The target was a DUF2384 domain-containing protein from Alphaproteobacteria, possibly represented here by a single domain. Its site was a mostly helical surface on which nonpolar side chains lay among glutamines and charged residues.

Target sequence: MEQKEIERSFARLFSSEDGKKVLAWLQVMTFQRVQGAGTPEDQLRYMEGQRAMVATILRLIDRGRKG

Starting minibinder, 84 residues: SAEKIAEIDRLAARLAELANSGELTPDQKEELIAQLAYLAVESEELYRAVASRLHEAARKSPENRPFFLRRAALIARIYRNVYQ

Structure prediction before any mutation:
């Protein structure tokens, strides 16, 4: 599957009613949380990976909407 | 719709009541904010209703103003990312 085809698929999927709710959920679960000072280093890296994946999804959606 | 706006009113009132009484647990905060965010992404009308109620809560509670403004900003970011 070509990269542009993937991007268009993300834009189409997340424009649906269910897709908007899923995207909202992903953002609530990753962007709302604040790590405390005592969080273990490996847990911090895991959470950063989750945020990076959500950011990647948002970028794919944006690129797919731009054509 | 009027039904969804009534739900927003109930959720926002519950959030404000718990926050102002000091009884808002982390789990309640996460769930109530999530439910408001889900409604906000359904339409611009519902987004504006959620934002209005959170800003109203901020105006009514100087002690909790940063909390309500931060949550309104979060939901605005979620809405923009859905509709970018």
């Amino acid at each position: 599957m070509e990269q542009k085809e993937i991007e268009r698929s993300f834009a189409r999927l997340f424009s649906s009613e269910d897709g908007k709710k899923v995207l909202a959920w992903l953002q609530v679960m990753t962007f709302q949380r604040v790590q405390g000072a005592g969080t273990p280093e490996d847990q911090l890296r895991y959470m950063e990976g989750q945020r990076a994946m959500v950011a990647t999804i948002l970028r794919l959606i944006d690129r797919g909407r731009k054509g | 719709s009027a039904e969804k706006i009534a739900e927003i009113d109930r959720l926002a009132a519950r959030l404000a009541e718990l926050a102002n009484s000091g009884e808002l647990t982390p789990d309640q905060k996460e769930e109530l904010i999530a439910q408001l965010a889900y409604l906000a992404v359904e339409s611009e009308e519902l987004y504006r209703a959620v934002a209005s109620r959170l800003h109203e809560a901020a105006r009514k509670s100087p002690e909790n103003r940063p909390f309500f403004l931060r949550r309104a900003a979060l939901i605005a970011r979620i809405y923009r990312n859905v509709y970018q």

All structures and changes in binding were computed, with none measured at the bench.

The binder met the site with two helices. From helix 2, Glu30 formed a salt bridge with target Arg33, while Ile33, Tyr38 and Val41 lay along target Gln32, Trp25 and Ala24. From helix 4, Leu74, Arg77, Ile78, Asn81, Val82 and Tyr83 covered a strip running from target Gln32 to Lys20 and Arg65. Each variant carried substitutions in the binder and was compared with the baseline, the best design up to that point.

With p.Glu42Phe introduced, predicted affinity for the target fell sharply. Binder Glu42 had made no consistent contact, yet the variant could not be placed reliably on the target. Direct contacts did not explain the loss, though the acid may have complemented nearby target lysines.

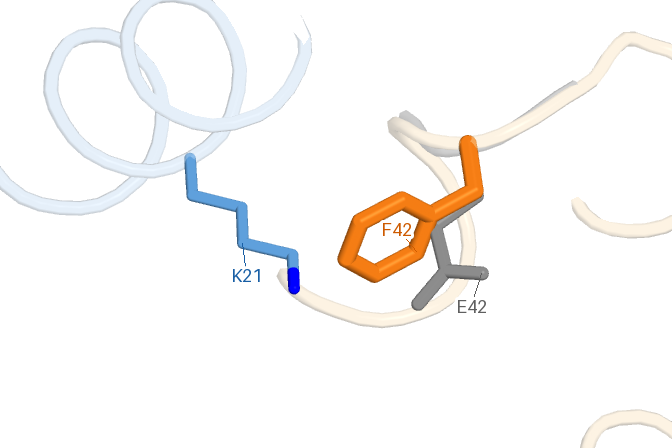
The p.Glu42Phe variant laid onto the baseline pose, with the old side chain gray, the new one orange and target Lys21 blue. Each close-up shows one of several predicted models, with close polar atoms joined by dashes; only those that persist from model to model count as bonds in the text.

As I read the prediction, p.Val41Met with p.Glu42Pro was a large loss for binding. Binder Val41 had rested against target Ala24, and no dependable binding mode remained. Proline lacks the backbone NH that a helix uses for hydrogen bonding and may have disturbed helix 2, but neither substitution was tested alone.

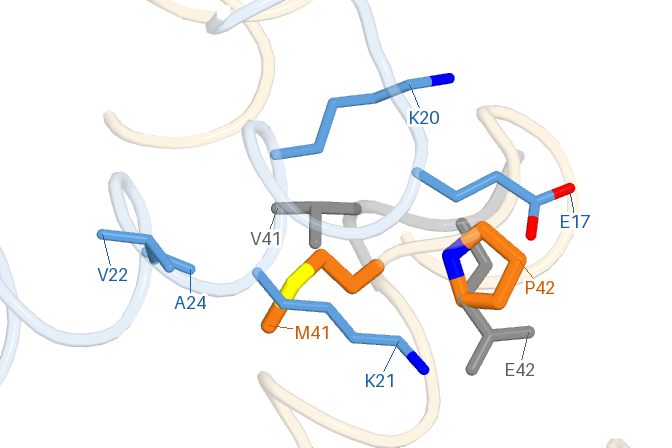
The p.Val41Met and p.Glu42Pro substitutions overlaid on the baseline pose, near target Lys20, Lys21 and Ala24.

Introduced into the binder, p.Lys29Asp and p.Ala34Val gave a greatly improved computed affinity. Binder position 29 only grazed target Gln32 before and after. Ala34 had scarcely reached target Val28, whereas valine nestled against both Val28 and Trp25. Binder Ile33 also gained contact with target Val28, and Tyr38 with target Lys21. Better filling of a nonpolar patch was a plausible reason, although the charge reversal could have contributed. This variant became the baseline.

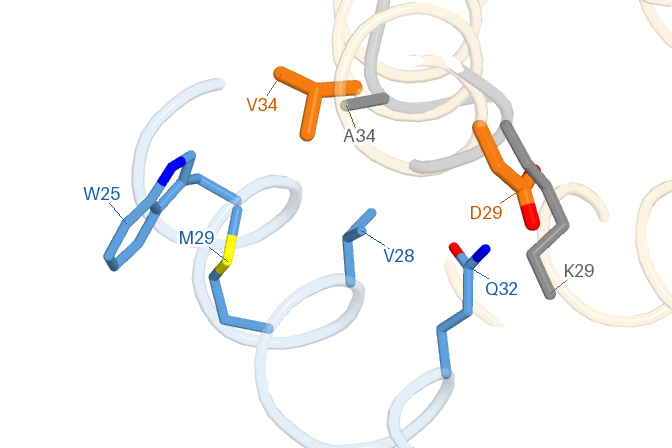
The p.Ala34Val and p.Lys29Asp substitutions beside target Trp25, Val28, Met29 and Gln32.

In the p.Ile33Lys variant, modelled recognition of the target was about the same. Isoleucine had touched target Val28 and Gln32, while lysine kept only Val28. Its long hydrocarbon stem presumably stood in for the nonpolar side chain. The baseline retained isoleucine.

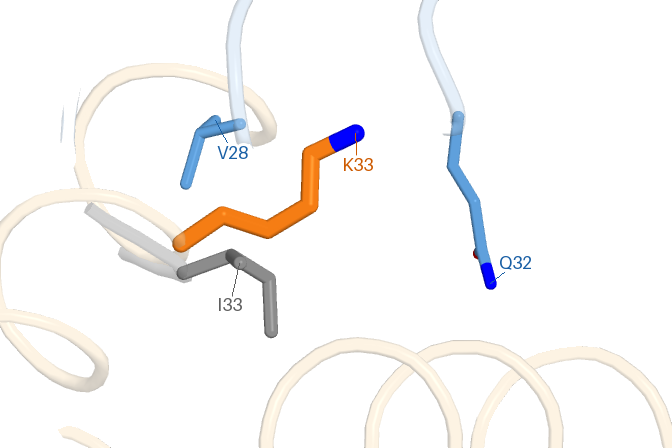
The p.Ile33Lys substitution with target Val28 and Gln32.

With p.Asn81Ala, p.Tyr83Asn and p.Gln84Phe introduced, expected affinity fell. Alanine gave up Asn81's hydrogen bond to target Gln27 and its packing against Leu58, making a backbone hydrogen bond to target Arg65 instead. Binder Asn83 kept tyrosine's hydrogen bond to target Lys20 without the packing, and position 84 remained marginal. Binder Val41 also lost target Lys20 and Ala24, so several losses could have added up.

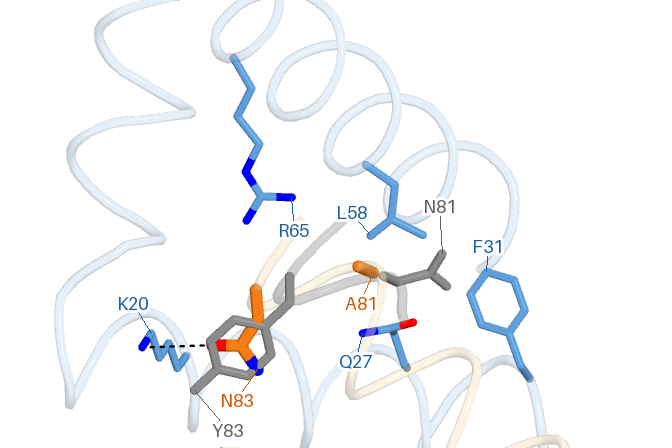
The p.Asn81Ala and p.Tyr83Asn substitutions among target Lys20, Gln27, Leu58 and Arg65.

I read p.Ile78Ser as a large predicted loss for binding. Isoleucine had sat against target Ala24 and Gln27, but small, polar serine merely brushed Gln27. Binder Leu74 picked up target Val28, while Val82 lost target Leu23. Serine probably left a central part of the interface underfilled.

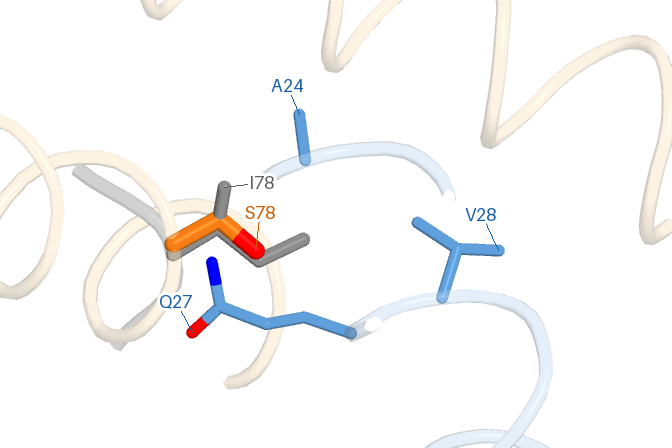
The p.Ile78Ser substitution facing target Ala24, Gln27 and Val28.

Together, p.Val34Phe and p.Ile78Tyr gave a severely compromised computed affinity. Binder Val34 had fitted against target Trp25 and Val28, and Ile78 against target Ala24 and Gln27. With aromatic rings at both positions, no credible complex emerged. Crowding seemed likely, but this pair could not show which ring was responsible.

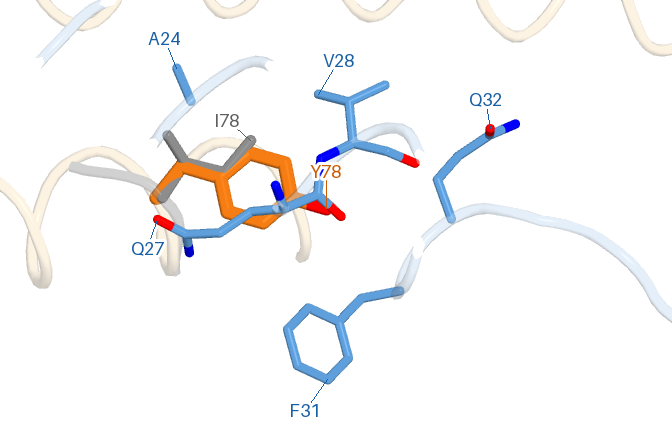
The p.Ile78Tyr substitution near target Ala24, Gln27, Val28 and Phe31.

In the variant combining p.Ile33Val, p.Arg71Leu and p.Asn81Asp, predicted recognition was poorer. The shorter Val33 kept target Val28 but lost Gln32, which binder position 71 still only skimmed. Asp81 retained target Leu58 and made a backbone hydrogen bond to Arg65, but lost the bond to target Gln27, perhaps because aspartate lacks asparagine's side-chain donor. Binder Val41 and Val82 also parted from target Ala24 and Leu23, respectively.

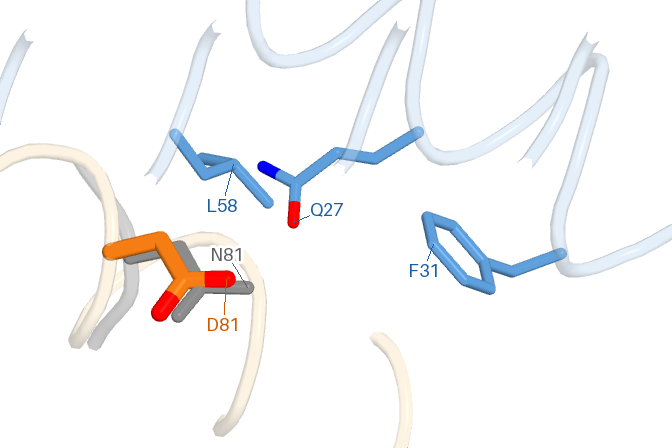
The p.Asn81Asp substitution with target Gln27, Phe31 and Leu58.

With p.Val82Thr introduced, modelled affinity rose. Threonine preserved valine's packing against target Lys20 and its backbone hydrogen bond to Arg65, but not the contact with target Leu23. Binder Asn81 gained its own backbone bond to target Arg65, while Val41 lost target Ala24. Exchanging a methyl for a hydroxyl may have settled the helix end more favorably in these polar surroundings. Thr82 joined the baseline.

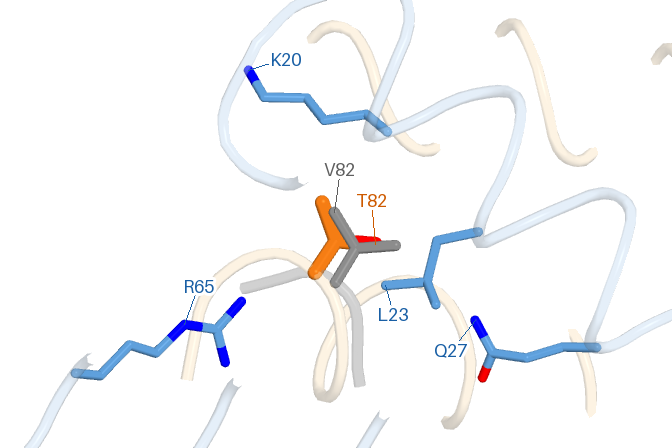
The p.Val82Thr substitution among target Lys20, Leu23, Gln27 and Arg65.

To my eye, p.Leu74Tyr with p.Tyr83Gln was a heavy loss for predicted binding. Binder position 74 stayed against target Gln32. Gln83, however, lost tyrosine's hydrogen bond and packing with target Lys20 and only grazed Arg65, and binder Thr82 also let go of that lysine. Either its release or the added bulk at position 74 could have been costly.

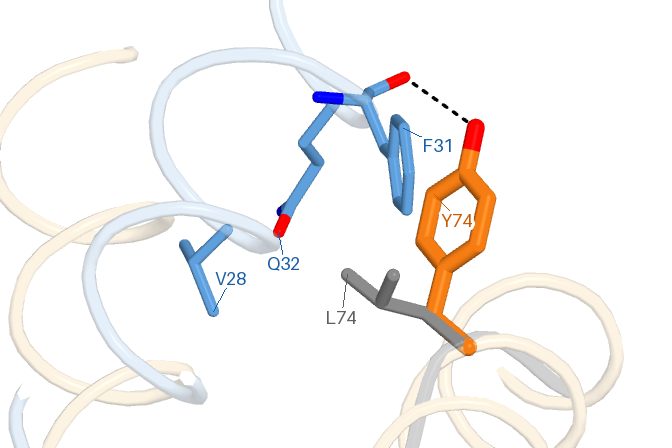
The p.Leu74Tyr substitution beside target Val28, Phe31 and Gln32.

Introduced into the binder, p.Arg77Lys left expected affinity essentially conserved. Both side chains lay against target Phe31, suggesting that either long, positively charged residue could cover the ring. Arginine stayed in the baseline.

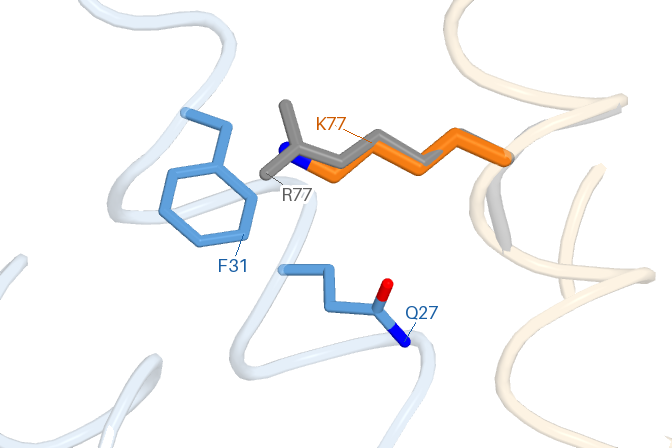
The p.Arg77Lys substitution with target Gln27 and Phe31.

In the variant carrying p.Glu30Leu, p.Arg77Leu and p.Asn81Val, computed recognition was far poorer, with no trustworthy placement on the target. Binder Glu30 had touched target Met29 and paired with Arg33, Arg77 had covered target Phe31, and Asn81 had engaged target Gln27, Leu58 and Arg65. Nonpolar replacements could supply neither the salt bridge nor the side-chain hydrogen bond, a likely cost that could not be assigned to one substitution.

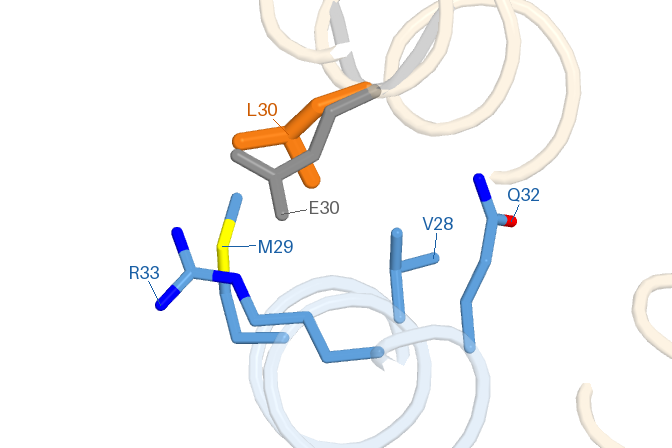
The p.Glu30Leu substitution overlaid on the baseline pose, near target Met29, Gln32 and Arg33.

With p.Ile78Tyr introduced alone, predicted affinity fell steeply. Isoleucine's fit against target Ala24 and Gln27 gave way to an uncertain binding mode, so tyrosine did harm even without phenylalanine at binder position 34. Taken with the serine result, this suggested a space that needed filling but could not accept a large ring.

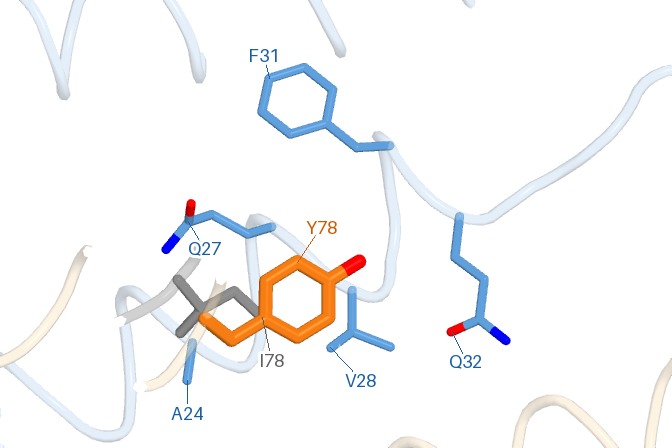
The p.Ile78Tyr substitution with target Ala24, Gln27, Val28, Phe31 and Gln32.

As I read it, the combination of p.Ile33Met, p.Tyr38Ile and p.Tyr83Asn was a gain for modelled binding. Met33 kept target Gln32 but lost Val28, Ile38 touched target Lys21 as tyrosine had, and Asn83 retained only the hydrogen bond to target Lys20. These contacts did not explain the improvement. All three substitutions entered the baseline, including Asn83, which had earlier appeared in a poorer variant with different partners.

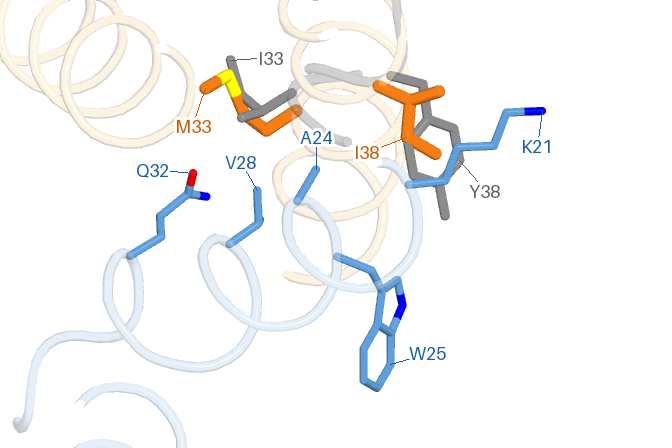
The p.Ile33Met and p.Tyr38Ile substitutions along target Lys21, Trp25, Val28 and Gln32.

Placed in the binder, p.Arg71Glu gave a reduced computed affinity. Both residues hardly reached target Gln32, but binder Asn81 lost its backbone hydrogen bond to target Arg65. The charge reversal may have acted indirectly, by shifting how helix 4 sat.

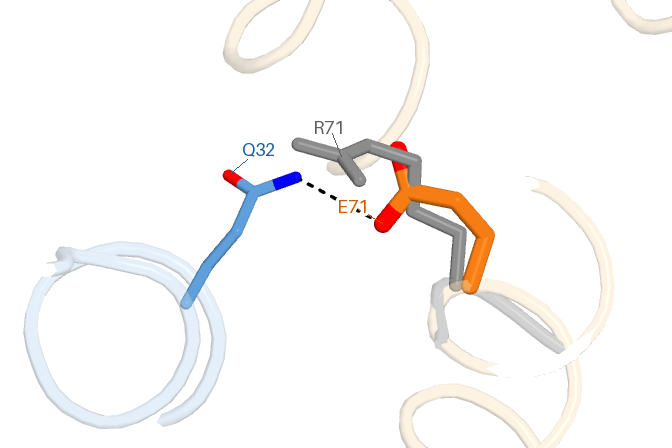
The p.Arg71Glu substitution near target Gln32.

In the p.Arg77Phe and p.Gln84Glu variant, predicted recognition was intact but no better. Phenylalanine kept arginine's contact with target Phe31 and added Leu58. Binder Gln84 had brushed target Asp62 and Arg65, and glutamate brushed only the latter. The extra packing brought no evident net benefit, and the baseline stood.

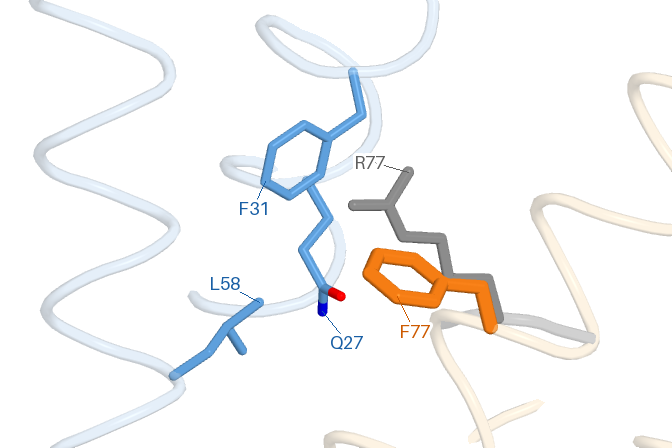
The p.Arg77Phe substitution beside target Gln27, Phe31 and Leu58.

With p.Val41Met, p.Arg77Asp and p.Ile78Val introduced, expected affinity dropped sharply. Met41 added target Lys21 to the existing Lys20 contact, and Val78 still met target Ala24 and Gln27. Asp77 lost target Phe31 and only skimmed Gln27, while binder Asn83 lost its hydrogen bond to target Lys20. A short acid seemed a poor partner for an aromatic ring, although the other substitutions may have shared the cost.

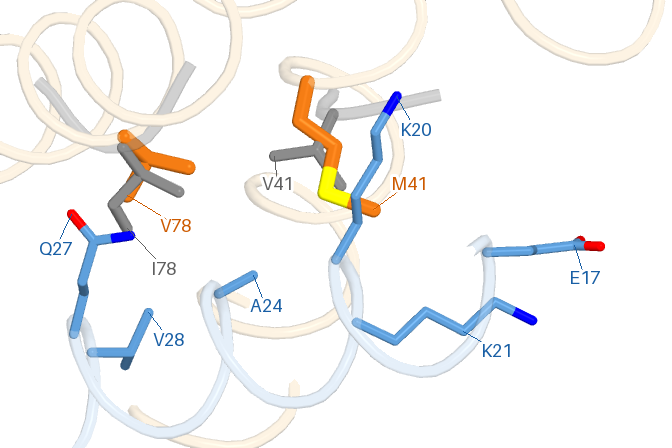
The p.Ile78Val and p.Val41Met substitutions near target Lys20, Lys21, Ala24 and Gln27.

The best design overall carried p.Lys29Asp, p.Ile33Met, p.Ala34Val, p.Tyr38Ile, p.Val82Thr and p.Tyr83Asn. Its predicted binding was far better than that of the starting design, and its confidently modelled interface included a hydrogen bond from binder Asp29 to target Gln32.

Final sequence: SAEKIAEIDRLAARLAELANSGELTPDQDEELMVQLAILAVESEELYRAVASRLHEAARKSPENRPFFLRRAALIARIYRNTNQ

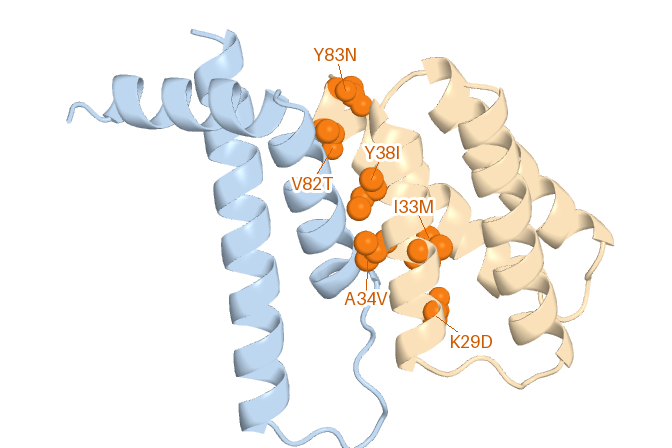
The whole final complex, with the target pale blue, the binder pale orange and side chains that differ from the start as orange spheres.

For this target, the predictions favored medium-sized, branched nonpolar side chains at the center: binder Ile78 against target Ala24 and Gln27, and binder Val34, introduced alongside Asp29, against target Trp25 and Val28. Around them, the best design kept polar partners: Glu30 for target Arg33, Asn81 for target Gln27, and Asn83 for target Lys20. Threonine was preferred to valine at binder position 82, where the backbone met target Arg65. Binder position 77 accepted long basic or aromatic side chains over target Phe31, while Met33 and Ile38 were supported only in combination with Asn83.

The predictions disfavored a small polar residue or a large ring at binder position 78, phenylalanine at 42 and an acid at 71, even though the latter two positions made little direct contact. With less certainty, because the evidence came from combined substitutions, they also argued against a short acid at 77, replacing Glu30 or Asn81, and losing hold of target Lys20.